The target was a cupin type-2 domain-containing protein, possibly represented by a single domain. Its site consisted mainly of strands and loops, combining several arginines with hydrophobic and histidine side chains. The binder was an antibody Fv, numbered sequentially along each chain. All structures were modelled, and each verdict on binding was computed from them rather than measured.

Target: MDAARKQGQSGAVYDIVSRVRLVEERNYRVTQITMQGDQRSPWHVHTEIEDLFYITAGVLRITQHNPPETREIHAGESFSIQAKRPHFIEVADKRTVSFLLIQGYGQCDFNVVEDPNQPMTNGDT

Starting Fv: VH: QVQLVESGPALVKPTQTLTLTCSFSGFSSKKNYLGISWIRQPPGKALEWLALINFYGNKFYSSSLKTRLTISKDTSKSQVVLTMTNMDPVDTATYYCARQNDDFLTSDASLALWGRGTLVTVSS VL: QPVLTQPPSASGTPGQRVTISCSGSSSILENFDVSWYQQVPGTAPKLLIYGSFYRSSGVPDRFSGSKSATSASLAISGLQSEDEADYYCAAADVGGGYSQVFGGGTKLTVL

Structure prediction before any mutation:
């Protein structure tokens, strides 16, 4: 990530184009999400729920660990992430991706974790 | 066991600049993956959000106070620093730092872990 | 102008059920999670409810949260004297750039 890109991330609302909650219940939710450019989630894990992605436009790249896996999911396709697997999502081609995120069944949480693929660095910034 | 500790307490004079430090410890690594917010509470009044530095390093400020606030992270010292310029007696409050969840997918902005708070008094 | 509105006070007797409301615009409450905080006087706030519905670790199951398009509620069943505190709701607001907003707080008295 070069310095010019770091400057372009300032001020974005969670670094996401749009988020619309379509369904919200205690044990599941459905959210419509649009991301573009270099937008991505942090590495994170859910303790109870699964994530089901259904891509409506563009290409989403999903990277998981335990074990390591990377997939690109195209429009009309779906992919699910099991509870307790560390993962992050990103826009695959620097353009725009839109998808439904279905989360459940169970209590939703969001636990940011250390990138399992990066060596630990001390004070490098 | 994770802890957040605000610097202070502080006594400042009107027009002076306040600098507060949130020191964090007990995390399993020295990673920059913490979202830290500052919140203040004038005596007997409601909580007021001031600023956030998220785990990406993006910075967000209360719209009414944004010209007076600067937030930064010093990862070498495991600290987040808030600077507030041109202090006035109405800014007298307890100032808290708190770990903010930063779930851009589900919009969870909850403050899961709070420091004990530090009293800042602004008087002539 | 508060974005989230709470009653300034609420009261009940031990054993009763008390509900504290948090009103806001649908653009915030439909799209963003609500959190609830308990503040015992002289102490820092403590997270009670996150994700609009979920109890934080160590919070008794007599605390519960719910949400509709324009309102969120904290319910306390089996009211106990130690529940006497100030209660705040909070949510993200993105109408003019990212911010977080708190309700004005509700002082709960246990009679």
């Amino acid at each position: 990530m070069d310095a010019a890109r770091k400057q372009g991330q300032s001020g974005a609302v969670y670094d996401i184009v749009s988020r619309v909650r379509l369904v919200e219940e205690r044990n599941y939710r459905v959210t419509q999400i649009t991301m573009q450019g270099d937008q991505r989630s942090p590495w994170h894990v859910h303790t109870e729920i699964e994530d089901l992605f259904y891509i409506t436009a563009g290409v989403l790249r999903i990277t998981q660990h335990n074990p390591p896996e990377t997939r690109e999911i195209h429009a009309g396709e779906s992919f699910s992430i099991q509870a307790k697997r560390p993962h992050f999502i990103e826009v695959a081609d620097k353009r725009t991706v839109s998808f439904l995120l279905i989360q459940g069944y169970g209590q939703c949480d969001f636990n940011v974790v250390e990138d399992p693929n990066q060596p630990m660095t001390n004070g490098d910034t | 066991q994770v802890q957040l500790v605000e610097s202070g307490p502080a006594l400042v004079k009107p027009t002076q600049t306040l600098t507060l430090t949130c020191s964090f410890s007990g995390f399993s690594s020295k990673k920059n993956y913490l979202g830290i917010s500052w919140i203040r509470q004038p005596p007997g009044k409601a909580l007021e959000w001031l600023a956030l530095i998220n785990f990406y390093g993006n910075k967000f400020y209360s719209s009414s106070l944004k010209t007076r606030l600067t937030i930064s992270k010093d990862t070498s010292k495991s600290q987040v620093v808030l600077t507030m310029t041109n202090m006035d007696p109405v800014d007298t409050a307890t100032y808290y730092c708190a770990r903010q969840n930063d779930d851009f997918l589900t919009s969870d902005a909850s403050l899961a872990l709070w420091g004990r708070g530090t009293l800042v008094t602004v008087s002539s | 102008q508060p974005v989230l509105t709470q009653p300034p006070s609420a009261s009940g007797t031990p054993g009763q059920r008390v509900t504290i409301s948090c009103s806001g615009s649908s653009s915030i409450l439909e799209n963003f999670d609500v959190s609830w905080y308990q503040q015992v006087p002289g102490t820092a706030p403590k997270l009670l409810i996150y994700g609009s519905f979920y109890r934080s670790s160590g919070v008794p199951d007599r605390f519960s949260g719910s949400k509709s398009a324009t309102s969120a509620s904290l319910a306390i069943s089996g009211l106990q004297s130690e529940d006497e505190a100030d209660y705040y709701c909070a949510a993200a607001d993105v109408g003019g750039g990212y911010s977080q907003v708190f309700g004005g707080g509700t002082k709960l008295t246990v009679l």

In the starting model, VH F104 of CDR-H3 lay among target Y14, I16, M35 and R40 to P42, while VH L105 met target I33, I89 and L101. Each mutant was built on the best design so far, termed the parent.

## Mutant 1

With VH N101->L, VH L105->P and VL V94->T, the interface was predicted to be far less stable. VH N101 had lacked a steady partner, VL V94 had touched target V13, and the VH L105 backbone had hydrogen-bonded to target R19. The mutant could not be placed reliably. Proline may have distorted CDR-H3, although its effect was not isolated.

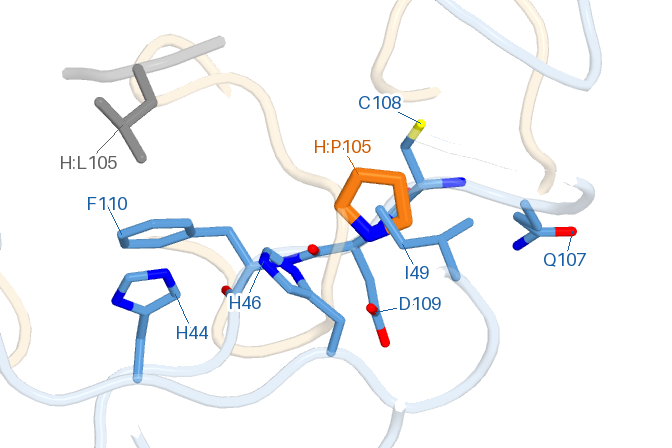
VH L105->P overlaid on the parent's pose near target H44, H46 and F110, with the old side chain gray, the new orange and target residues blue. In every panel, a dashed line is a polar contact in that particular model; the text follows the consensus of the predictions, so the two can differ.

## Mutant 2

When VH F55->Y, VH A109->K and VL G51->I were applied, predicted binding went down. VH K109 gained a hydrogen bond to target Y14, and VL I51 met target C108. However, VH positions 55, 33 and 56 lost their packing against target P42, E114 and D15, respectively, which may have outweighed those gains.

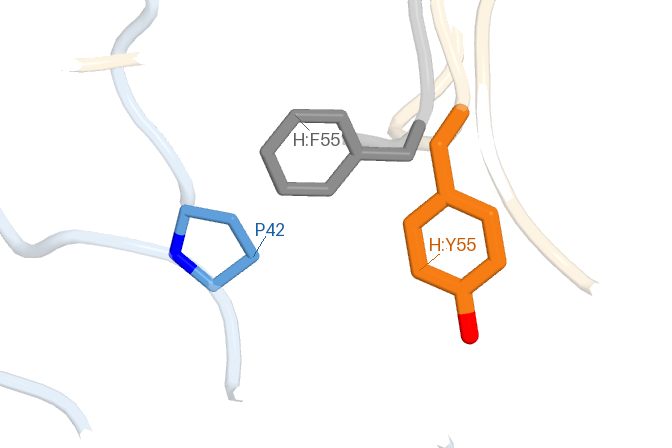
VH F55->Y beside target P42.

## Mutant 3

Applied to the parent, VH D103->H, VH T106->V and VL L29->F strongly disfavored modelled binding. VH D103 had rested on target F110, the VH T106 backbone had bonded to target R21, and VL L29 had grazed target E24. No dependable complex emerged. Removing an acid and a hydroxyl near the target's arginines was one possible cause.

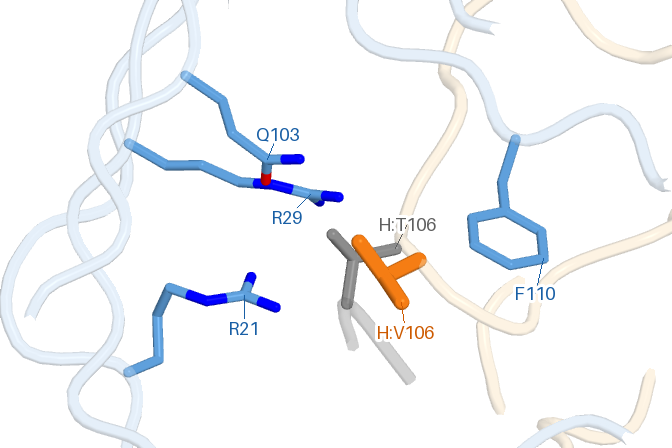
VH T106->V with target R21, R29, Q103 and F110.

## Mutant 4

Introducing VH N32->F and VH F55->N gave a steep decline in predicted binding. VH N32 had made no lasting contact, whereas VH F55 had lain against target P42. Aromatic rings pack well on proline, so asparagine may have been a poor substitute, but the mutant's placement was too uncertain to tell.

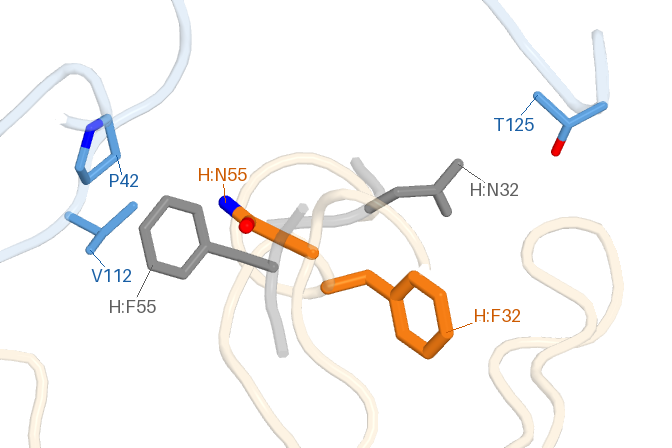
VH F55->N and VH N32->F overlaid on the parent's pose, with target P42, V112 and T125.

## Mutant 5

The Fv with VL F53->L and VL V94->L was expected to bind less avidly than the parent. VL L53 kept the backbone hydrogen bond to target R26 but lost the ring's packing along target E24 to R26, suggesting that a broad, flat side chain suited this stretch. VL L94 also lost target V13, and VH Y56 lost target D15.

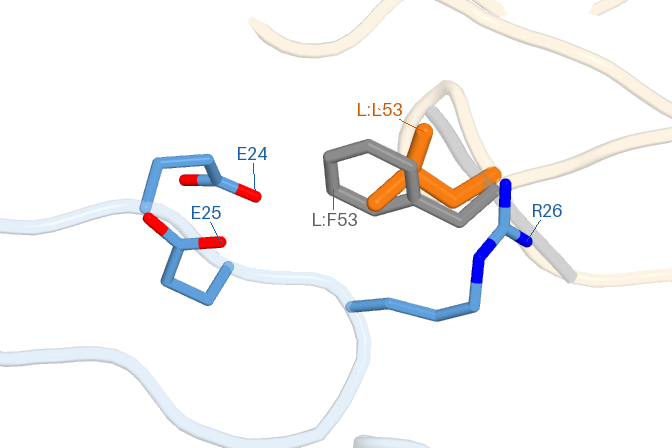
VL F53->L beside target E24, E25 and R26.

## Mutant 6

After VH K30->T, VL Y50->N and VL G51->D, the computed interface was much less stable. VH K30 had held no steady contact, VL Y50 had hydrogen-bonded to target Q107, and VL G51 had skimmed target R29. The shorter asparagine may have forfeited that bond, though no trustworthy arrangement was obtained.

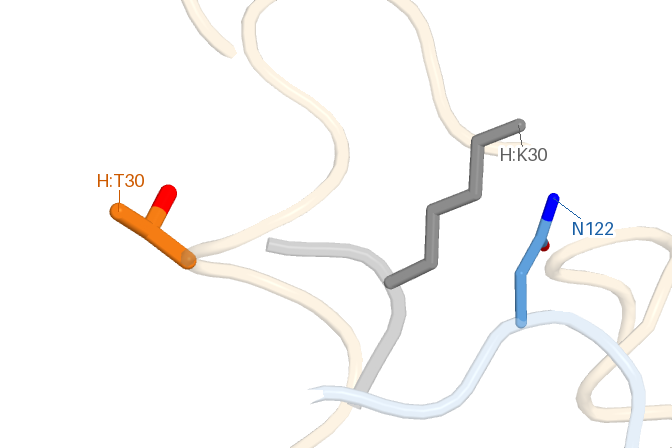
VH K30->T overlaid on the parent's pose near target N122.

## Mutant 7

When VH N58->V, VL F32->Q and VL Y98->F were made, predicted binding stayed about flat. In a shifted pose, VH V58 traded a hydrogen bond to target D15 for packing on target S10 and G11. VL F98 lost its bond to target Y14 but lay against both V13 and Y14. VL Q32 gave up a marginal contact, and VH Y56 lost target D15 and R40. New packing perhaps offset these losses, and the parent was retained.

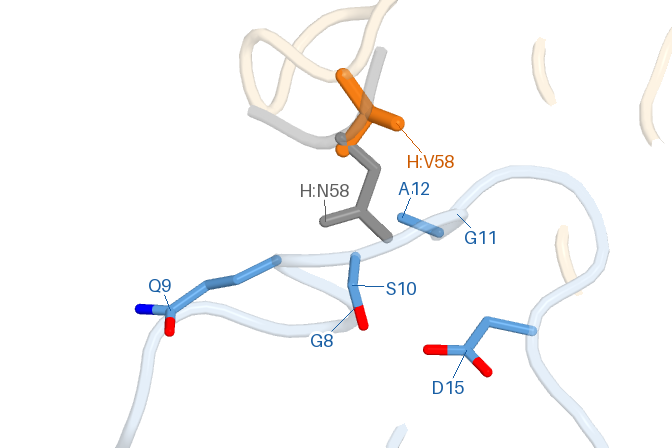
VH N58->V with target S10, G11 and D15.

## Mutant 8

In the parent, VL E30->R, VL D33->G and VL Y54->S strongly favored predicted binding, and all three were carried forward. VL G33 surrendered salt bridges to target R21 and R29 but removed an acid close to target E24. VL S54 kept only the packing on target Q107, and VL position 30 remained peripheral. The Fv shifted, bonding VH N101 to the backbone of target F110 and bringing VH D103 onto target P42. Reduced repulsion and bulk may have allowed better seating.

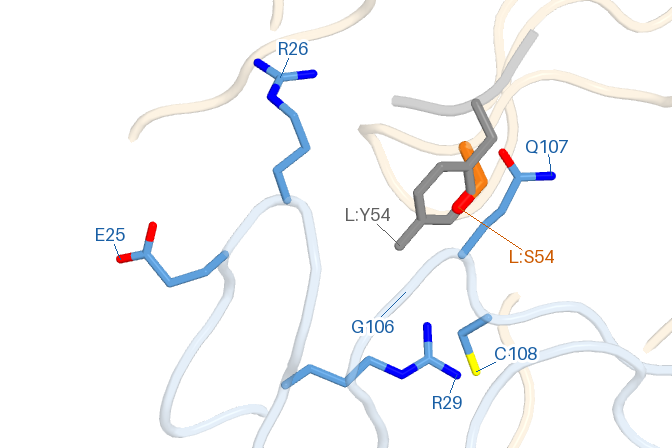
VL Y54->S with target R26, Q107 and C108.

## Mutant 9

Introducing VH K30->F, VH S107->V and VL Y98->W produced a large decline in computed binding. VH S107 had contacted target R19 and F110, whereas valine only brushed the nearby arginines. VH F30 reached target V112 and VL W98 moved from target I16 to V13 and Y14, but VH Y56 and N101 lost their hydrogen bonds. Branching at VH 107 may have unsettled the loop.

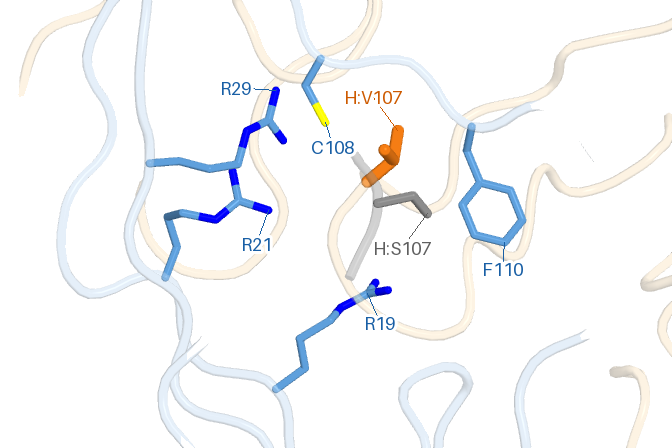
VH S107->V with target R19, R21, R29 and F110.

## Mutant 10

The Fv carrying VH F55->Y and VL F53->N was expected to bind far less avidly than the parent. The phenylalanines had covered target P42 and E24 to R26, respectively, and the mutant found no convincing orientation. This echoed earlier losses involving both positions without separating their contributions.

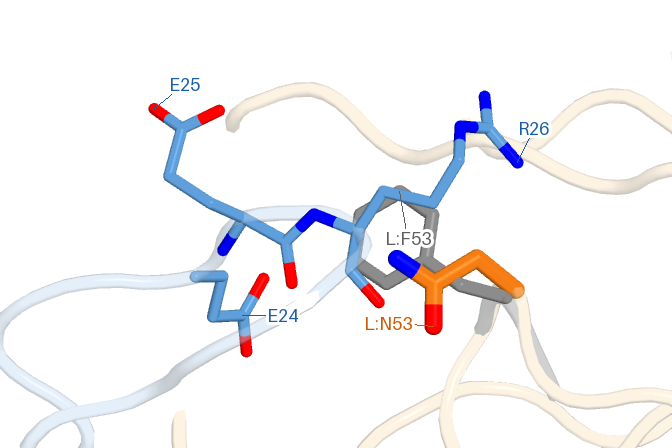
VL F53->N overlaid on the parent's pose beside target E24, E25 and R26.

## Mutant 11

With VH S28->Y, VH Y56->R and VL F32->L, the modelled interface was far less stable. VH R56 kept the bond to the target R40 backbone but moved from target Y14 to D15. VH position 28 stayed unengaged, and VL L32 still met target R19. The pose shifted, and the separation of VH N101 and S107 from target F110 possibly contributed.

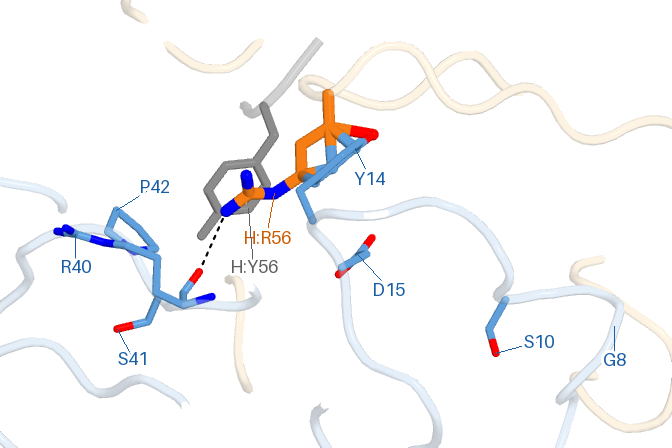
VH Y56->R with target Y14, D15 and R40.

## Mutant 12

When VH N32->P and VL V94->T were applied, predicted binding went up, and this mutant became the parent. Neither residue at VH 32 engaged the target steadily, VL T94 lost valine's contact with target I16, and VH N101 lost its bond to target F110. The contacts did not explain the gain.

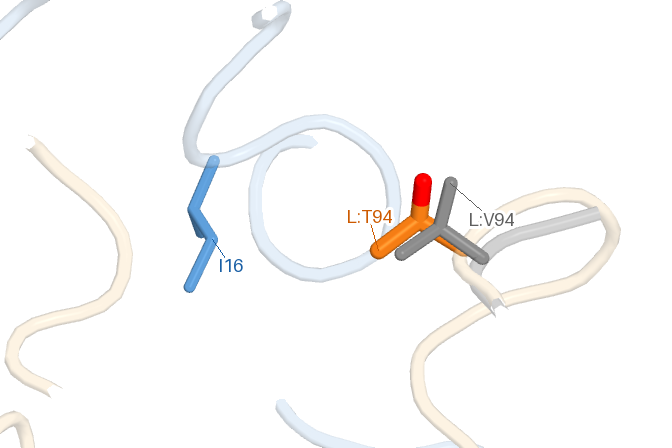
VL V94->T beside target I16.

## Mutant 13

Applied to the parent, VH N58->K and VH L105->Y favored computed binding, and both were kept. VH position 58, previously just grazing target Q9, formed a salt bridge with target D15. VH L105 had by then lain against target V17, M35, R40 and S41. Tyrosine instead sat among target I33, H44, H46, I89, L101 and F110 and hydrogen-bonded to H44, plausibly suiting a hydrophobic pocket with polar histidines. The accompanying shift also paired VH D103 with target R29.

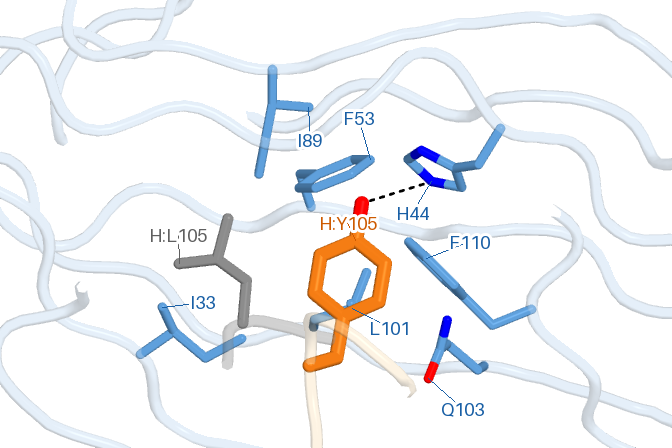
VH L105->Y with target I33, H44, I89, L101 and F110.

## Mutant 14

Introducing VH Y33->M and VL T94->D brought a sharp decline in predicted binding. Methionine lost the ring's contact with target V112, while VL D94 settled on target S10, near where threonine had made only glancing contacts. The pose moved, breaking the backbone bond between VH T106 and target R21. Either replacement could have been responsible.

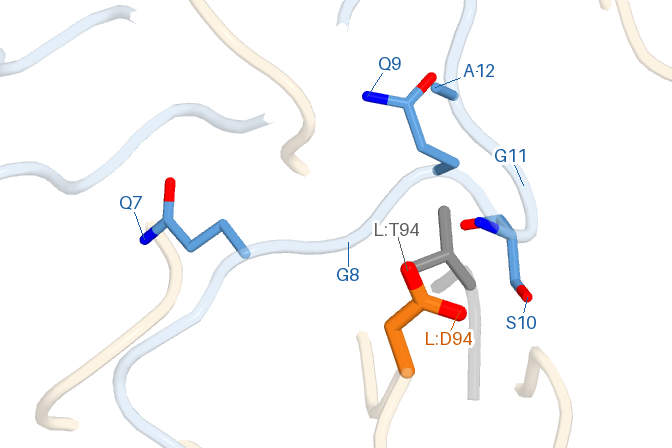
VL T94->D beside target Q7 to A12.

## The resulting design

Mutant 13 was the best overall and was predicted to bind far better than the starting Fv. It carried VH N32->P, N58->K and L105->Y, with VL E30->R, D33->G, Y54->S and V94->T.

Final Fv: VH: QVQLVESGPALVKPTQTLTLTCSFSGFSSKKPYLGISWIRQPPGKALEWLALINFYGKKFYSSSLKTRLTISKDTSKSQVVLTMTNMDPVDTATYYCARQNDDFYTSDASLALWGRGTLVTVSS VL: QPVLTQPPSASGTPGQRVTISCSGSSSILRNFGVSWYQQVPGTAPKLLIYGSFSRSSGVPDRFSGSKSATSASLAISGLQSEDEADYYCAAADTGGGYSQVFGGGTKLTVL

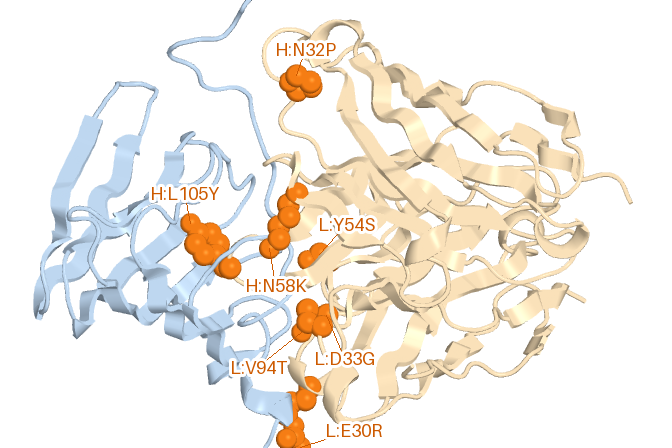
The final complex, with the target pale blue, the binder pale orange and side chains differing from the start as orange spheres.

The predictions favored an interface centred on CDR-H3, with aromatic VH F104 against target Y14, I16 and M35, and a hydroxyl-bearing ring at VH 105 reaching target H44. Complementary charges surrounded this core: VH D103 and D108 paired with target R29 and R21, VH K58 with target D15, and VL K67 with target E24. The preferred designs kept aromatic residues at VH 33, 55 and 56 and VL 53, and small ones at VH 107 and VL 33 and 54.

The changes to avoid appeared to be proline at VH 105, valine at VH 106 or 107, replacement of those flanking rings, and acids at VL 33 or 94. Because every mutant combined replacements, each of these preferences remained an inference.